A site where a helix ends in a loop of small residues offers few side chains to grip. A binder has to work with exposed backbone, shallow packing surfaces and nearby charges, and every polar group it buries needs a partner to replace the water it loses. Our example is an AlpA family phage regulatory protein from Novosphingobium, or possibly one domain of it, and our binder is an antibody Fv.

Target sequence: MGNIEFWRLGKVVTVTGLSKSEIYRRMASGSFPEPKKYPDSKMNYWVSTQIIDWQRSIFGADEFDELLAQ

Starting antibody: VH: QVQLQESGPGLVAPSQSLSITCTVSGFSLTSYIVNWVRQPPGKGLEWLGMIWSWGKAEYNSALKSRLSISKDNSKSQVFLKMNSLHTDDTARYYCARFYDKRLLYWGQGTTVTVSS VL: DIVLTQSPASLSASVGETVTITCRASGNIDDILAWYQQKQGKSPQLLVYYASNLADGVPSRFSGSGSGTQYSLKINSLQPDDFGSYYCQHFDEGFTFGGGTKLEIK

In silico complex, binder last:
């Protein structure tokens, strides 16, 4: 559905506005999505839809869609 | 001060549904994953599923068709429902709180016996 | 999906002995492995996380080690209170437990 991107931590920081430390703190409690790993690598990434869907869940669909329209 | 406590029916007939409630305190369900784990008598631990802080549930793939996990954040309750019970579903059922890829806090568990 | 195989399934030892329990993963789990102790009639209690870090309050005679697919829990100088079952655990968008190891005193 649309263009799917693989985002590393730096991009996720930019998109969400959360610091690296806040992202890891939230991951530890289960309040932020877990990254995936590239095959045969220790490199972490998030699929862009993981982050967008998470944002939609915590802000509400109507409010989130309104933010996207800006 | 983190606590979890399971409450269930004790005895359930085969083919019926099981409903268990996990009541939590000392933390918010909007901030933490809660997991369900069971243990048949004399056997090992089996993960059943979990519910993310934002409400998405994940399930053990072998049991997914029979399981439903939900929660009520305002009541600090997590719910496990299992349909189409078999006698093999007799077990002690635990809820446990996730922290950084492990289960640090566990409830005492509640025993459910599936028998006709 | 990752499968965890514990060995031995049961183990008898005397107070003061050193024992080692192993957990083998069907694929690389990058040290994302925890160990639990479960005493008869009680809930599991965390001992070790990330393969080698001791949980708070766990005596230093417990230690975890390993990497890749091979992991171990070592208990030095067994105490009477160490009887029970031990489980390894992995997490990858869900939990997997090993089959358990029952530790009995001679």
């Amino acid at each position: 559905m649309g263009n799917i991107e693989f985002w590393r931590l730096g991009k996720v920081v930019t998109v969400t506005g959360l610091s690296k430390s806040e992202i890891y703190r939230r991951m530890a409690s289960g309040s932020f999505p877990e990254p995936k790993k590239y095959p045969d690598s220790k490199m972490n990434y998030w699929v862009s839809t993981q982050i967008i869907d998470w944002q939609r869940s915590i802000f509400g669909a109507d409010e989130f869609d309104e933010l996207l329209a800006q | 001060q983190v606590q979890l406590q399971e409450s269930g029916p004790g005895l359930v007939a085969p083919s019926q549904s099981l409903s268990i409630t996990c009541t939590v305190s000392g933390f918010s369900l909007t901030s933490y994953i809660v997991n369900w784990v069971r243990q048949p008598p004399g056997k090992g631990l089996e993960w059943l599923g979990m519910i993310w802080s934002w409400g998405k549930a994940e399930y053990n793939s072998a049991l997914k068709s029979r399981l439903s996990i939900s929660k009520d954040n305002s009541k600090s309750q997590v719910f496990l429902k299992m349909n189409s019970l078999h006698t093999d579903d007799t077990a002690r059922y635990y809820c446990a709180r996730f922290y950084d890829k492990r289960l640090l806090y566990w409830g005492q568990g509640t025993t459910v016996t599936v028998s006709s | 999906d990752i499968v965890l195989t514990q060995s031995p399934a049961s183990l008898s030892a005397s107070v003061g002995e050193t024992v080692t329990i192993t957990c083998r993963a069907s694929g690389n789990i990058d040290d994302i492995l925890a160990w639990y102790q479960q005493k008869q009639g009680k809930s599991p209690q965390l001992l070790v996380y990330y393969a080698s870090n001791l949980a708070d309050g766990v005596p230093s005679r417990f230690s975890g080690s390993g990497s890749g697919t091979q992991y171990s829990l070592k208990i030095n100088s067994l105490q009477p209170d160490d009887f029970g079952s031990y489980y390894c655990q992995h997490f990858d968008e869900g939990f997997t437990f090993g089959g358990g190891t029952k530790l009995e005193i001679k």

The prefixes H: and L: mark the antibody's heavy and light chains, and residues without a prefix belong to the target. Numbering is sequential along each chain and follows no antibody scheme. Every structure and outcome here reflects how a predictive model sees the interface, and none comes from the laboratory.

The site runs from helical Met27, Ala28 and Ser29 into a loop bearing Gly30, Ser31, Phe32, Pro33, Glu34, Lys36 and Lys37. Trp54, Ser57 and Ile58 lie alongside in another helix. Each round makes one replacement in the parent, meaning the best design so far.

Round 1 tries L:E93R in CDR-L3. Carrying it, the binder is predicted to attach about as firmly as the parent. L:Glu93 forms a salt bridge with Lys36, whereas arginine puts a positive charge close to that lysine. Since even charge reversal is tolerated, this pair probably contributes little, perhaps because water screens it. The parent stays unchanged.

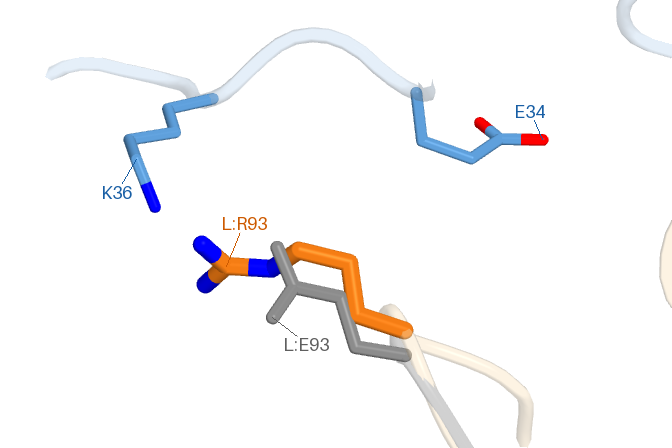
L:E93R beside Glu34 and Lys36, with the old side chain gray, the new one orange and target residues blue, as in every close-up. Here and below, any dashes link polar atoms that lie close in one sampled model; some don't hold up in repeat predictions, and the text doesn't count them.

In round 2, once H:S53I is introduced in CDR-H2, the binder becomes weaker in the prediction. H:Ser53 packs against Ser31 and hydrogen-bonds to the backbone of Gly30 through both its own backbone and its hydroxyl. The isoleucine variant cannot be placed reliably. A branched hydrocarbon cannot supply the hydroxyl's bond and may also crowd the loop, so we keep serine.

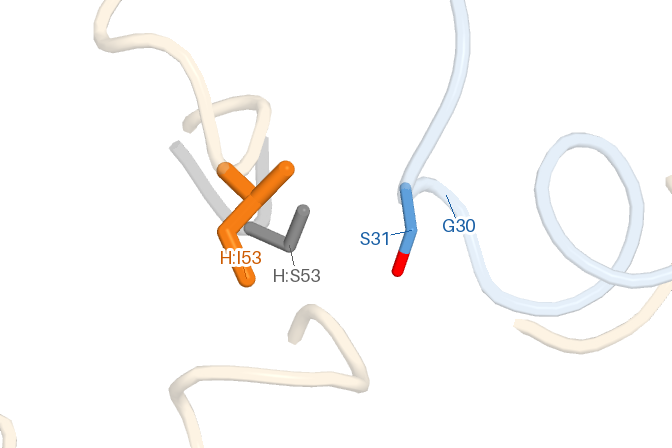
H:S53I with the target's Gly30 and Ser31.

Round 3 brings H:K101F to CDR-H3, and this variant is expected to bind far less strongly than the parent. H:Lys101 makes a salt bridge with Glu34. With phenylalanine, the model finds no dependable arrangement of the complex. A plausible reading is that a neutral ring leaves the carboxylate without its partner. Lysine stays.

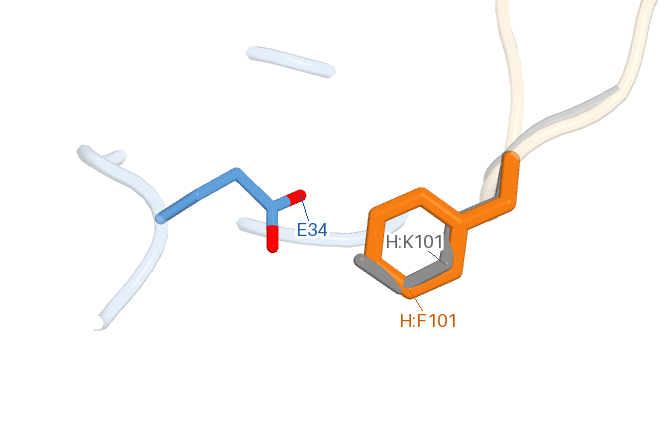
H:K101F near Glu34, with the variant laid onto the parent's pose.

Round 4 tests H:Y99E, also in CDR-H3. With it, the binder is predicted to attach much less firmly. H:Tyr99 rests against Ala28, while the glutamate variant's position on the target is uncertain. An aromatic ring can cover alanine's methyl group, but a carboxylate would likely pay to shed water there and gain little in return. We retain tyrosine.

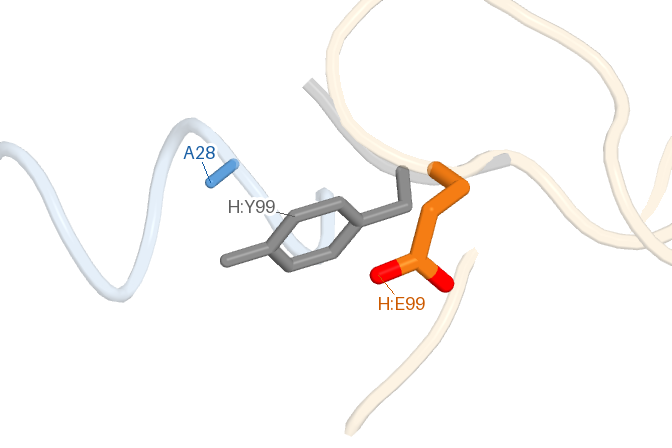
H:Y99E next to Ala28.

Round 5 introduces H:S31T in CDR-H1, and the modelled binder becomes tighter. Both serine and threonine hydrogen-bond to Ser29 through their backbone, so the contacts do not explain the gain. Threonine's extra methyl group may steady the antibody loop, though that is conjecture. This variant becomes the parent.

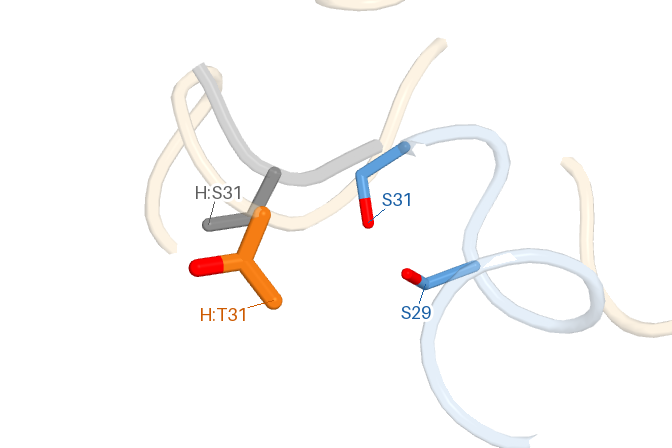
H:S31T with the target's Ser29 and Ser31.

In round 6, the H:S53A variant appears from the prediction to bind far less strongly than the parent. Alanine keeps the backbone-to-backbone bond with Gly30 and the packing against Ser31, but the hydroxyl's bond to Gly30 disappears. This is a cleaner test than isoleucine because it adds no bulk. Both replacements remove the hydroxyl and both lose ground, which suggests that this group matters. Serine remains.

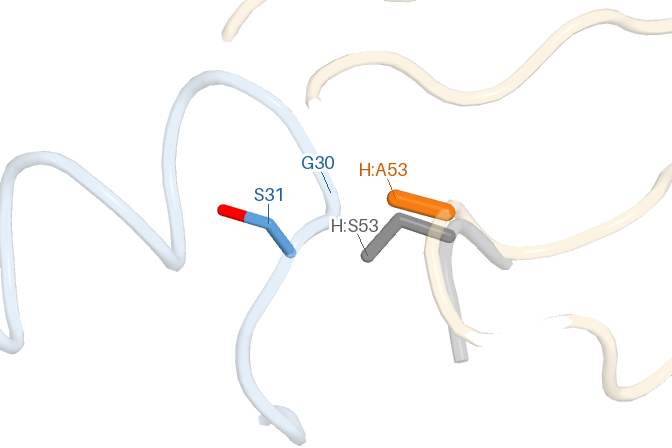
H:S53A beside the target's Gly30 and Ser31.

Round 7 makes H:Y32T in CDR-H1. Carrying it, the binder is expected to hold the target much less firmly. H:Tyr32 packs against Ser29, and with threonine no trustworthy complex emerges. The short side chain presumably cannot cover the end of the helix as the ring does. The replacement is dropped.

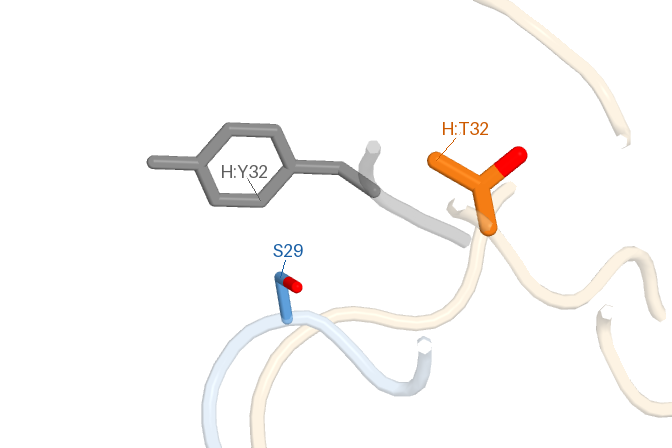
H:Y32T next to Ser29.

In round 8, L:F91Y goes into CDR-L3, and predicted binding becomes far weaker. L:Phe91 only grazes Glu34 in the parent, yet the tyrosine variant has no well-defined placement. So light a contact does not account for the loss. The added hydroxyl might be poorly accommodated within the antibody or at the interface. We keep phenylalanine.

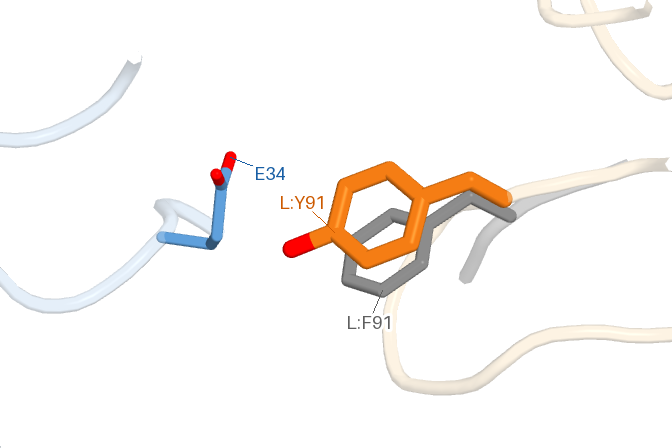
L:F91Y near Glu34, with the variant superimposed on the parent's pose.

Round 9 tries H:F98L in CDR-H3, giving a variant predicted to bind less strongly than the parent. H:Phe98 lies across Ala28, Ser29 and Gly30, whereas leucine only brushes them. A broad, flat ring seems better suited to such small residues. The salt bridge between L:Glu93 and Lys36 also disappears, although round 1 suggests that this matters little. The parent stands.

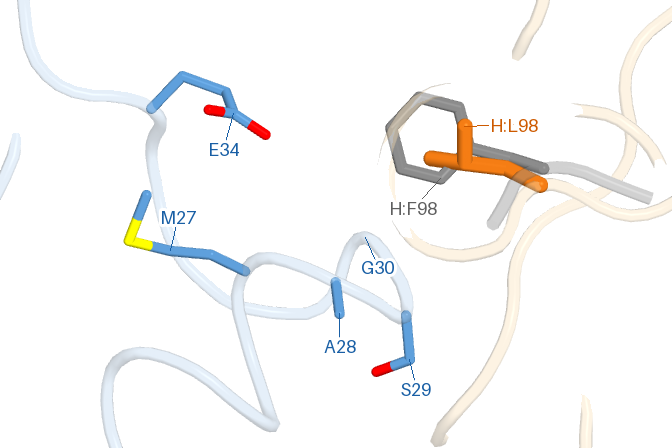
H:F98L with Met27, Ala28, Ser29, Gly30 and Glu34.

Round 10 tests H:W54V in CDR-H2. With this replacement, the computed attachment is far less firm. H:Trp54 packs against the target's Ser31, Phe32, Pro33 and Trp54, and its backbone hydrogen-bonds to Ser57. The valine variant cannot be positioned with confidence. Valine is hydrophobic too, but probably much too small to span the loop and the neighbouring helix. Tryptophan stays.

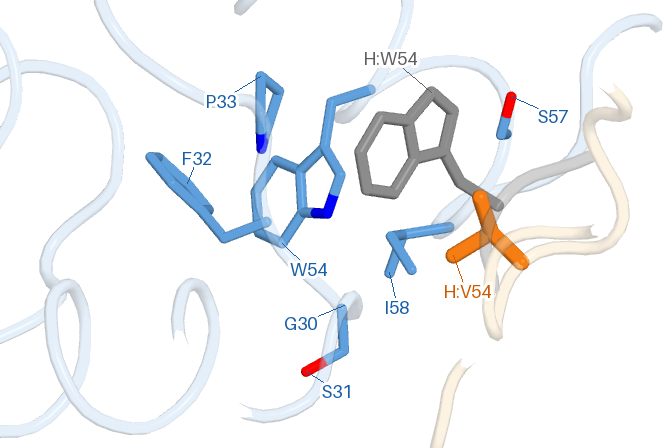
H:W54V laid onto the parent's pose, with the target's loop from Gly30 to Pro33 and its Trp54, Ser57 and Ile58.

In round 11, once H:F98I is introduced, the binder is expected to become far weaker. Phenylalanine's packing over Ala28, Ser29 and Gly30 gives way to an uncertain complex. Neither aliphatic side chain substitutes for the ring, and isoleucine may fare worse than leucine because it branches closer to the backbone. We again retain phenylalanine.

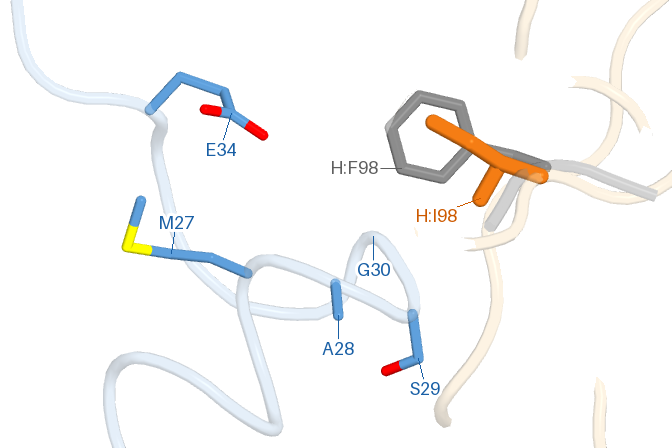
H:F98I laid onto the parent's pose beside Met27, Ala28, Ser29, Gly30 and Glu34.

Round 12 makes H:K101G, and the model suggests that this variant binds much less strongly than the parent. Glycine has no side chain to pair with Glu34, and the binding arrangement is left unresolved. It may also loosen CDR-H3, but what it shares with phenylalanine is the missing charge, which is the simpler explanation. Lysine is kept.

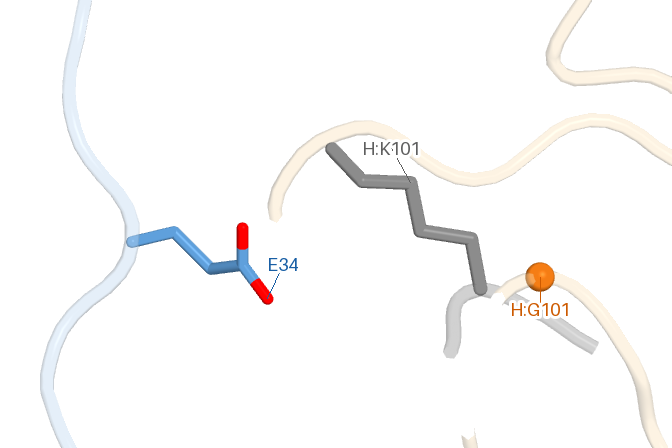
H:K101G near Glu34, with the variant placed on the parent's pose.

Round 13 tries H:Y32N. Carrying it, the binder is predicted to attach far less firmly. Tyrosine's packing against Ser29 is again replaced by a complex too uncertain to interpret. Asparagine and threonine can both form hydrogen bonds, so polarity alone seems insufficient here, and the ring's size or shape is the likelier requirement. The parent is unchanged.

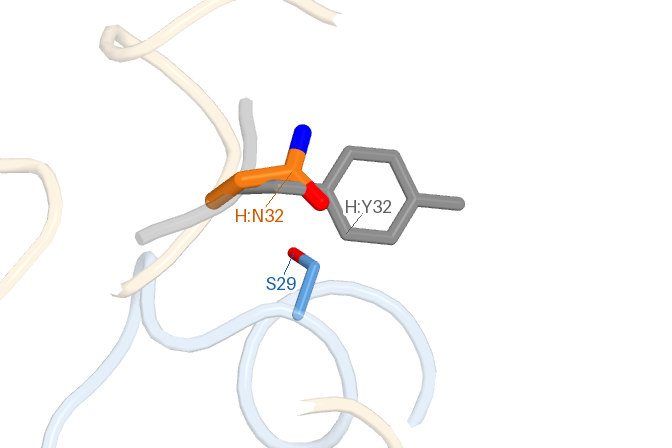
H:Y32N near Ser29, with the variant overlaid on the parent's pose.

Round 14 introduces H:I33S in CDR-H1, and the binder becomes tighter in the prediction. Like isoleucine, serine makes a backbone-to-backbone hydrogen bond with Ser29 and packs against Gly30. The unchanged contacts leave the gain unexplained, though a smaller, polar side chain may sit more comfortably beside the target's backbone. This variant, which also carries H:S31T, becomes the parent.

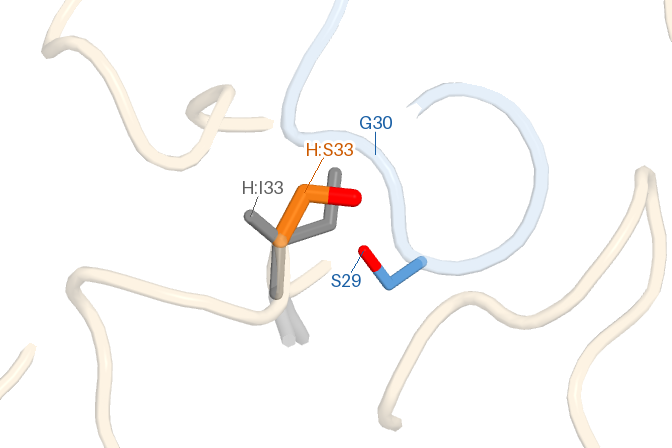
H:I33S with Ser29 and Gly30.

In round 15, the H:K101M variant is expected to bind far less strongly than the parent. Methionine cannot form lysine's salt bridge with Glu34, and the model settles on no reliable complex. Because methionine is long and flexible like lysine but neutral, it strengthens the inference that charge is what all the replacements at this position lack. Lysine remains.

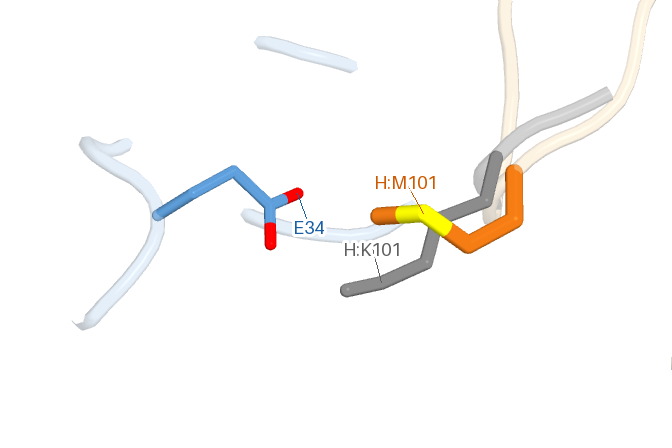
H:K101M near Glu34, with the variant laid onto the parent's pose.

The best design overall therefore carries H:S31T and H:I33S. It is predicted to bind far more strongly than the starting antibody, and its interface is modelled with confidence.

Final antibody: VH: QVQLQESGPGLVAPSQSLSITCTVSGFSLTTYSVNWVRQPPGKGLEWLGMIWSWGKAEYNSALKSRLSISKDNSKSQVFLKMNSLHTDDTARYYCARFYDKRLLYWGQGTTVTVSS VL: DIVLTQSPASLSASVGETVTITCRASGNIDDILAWYQQKQGKSPQLLVYYASNLADGVPSRFSGSGSGTQYSLKINSLQPDDFGSYYCQHFDEGFTFGGGTKLEIK

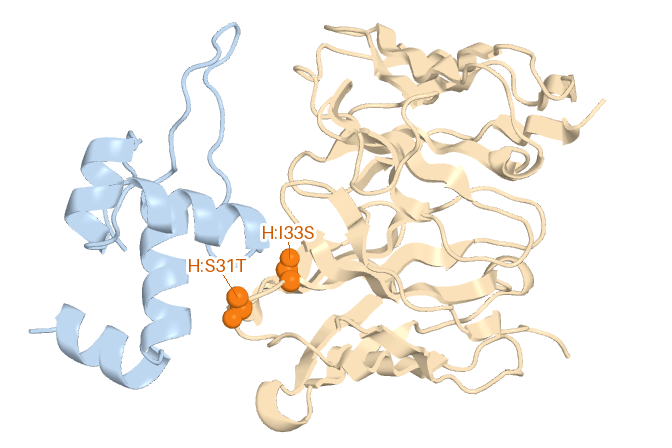
The whole final complex, with the target pale blue, the binder pale orange and the side chains that differ from the start shown as orange spheres.

What does this target want from a binder? The predictions favor close hydrogen bonding to the end of its helix, with H:Thr31 and H:Ser33 engaging Ser29 through their backbones and H:Ser53 offering both backbone and hydroxyl to Gly30. Around these bonds they favor aromatic rings: H:Tyr32 on Ser29, H:Phe98 across Ala28 to Gly30, H:Tyr99 on Ala28, and H:Trp54 between the loop and the neighbouring helix. Glu34 appears to need the positive charge of H:Lys101, with L:Phe91 nearby, while the charge facing Lys36 seems negotiable. H:Trp52 on Gly30, H:Asp100 on Ala28 and L:Asp30 on Lys37 also make contact, but their importance is untested.

The predictions argue against exchanging the tested rings for smaller or charged side chains, neutralizing H:Lys101, removing the hydroxyl of H:Ser53 or adding one to L:Phe91. They favor keeping those features and refining CDR-H1 with small hydroxyl-bearing residues on either side of its tyrosine.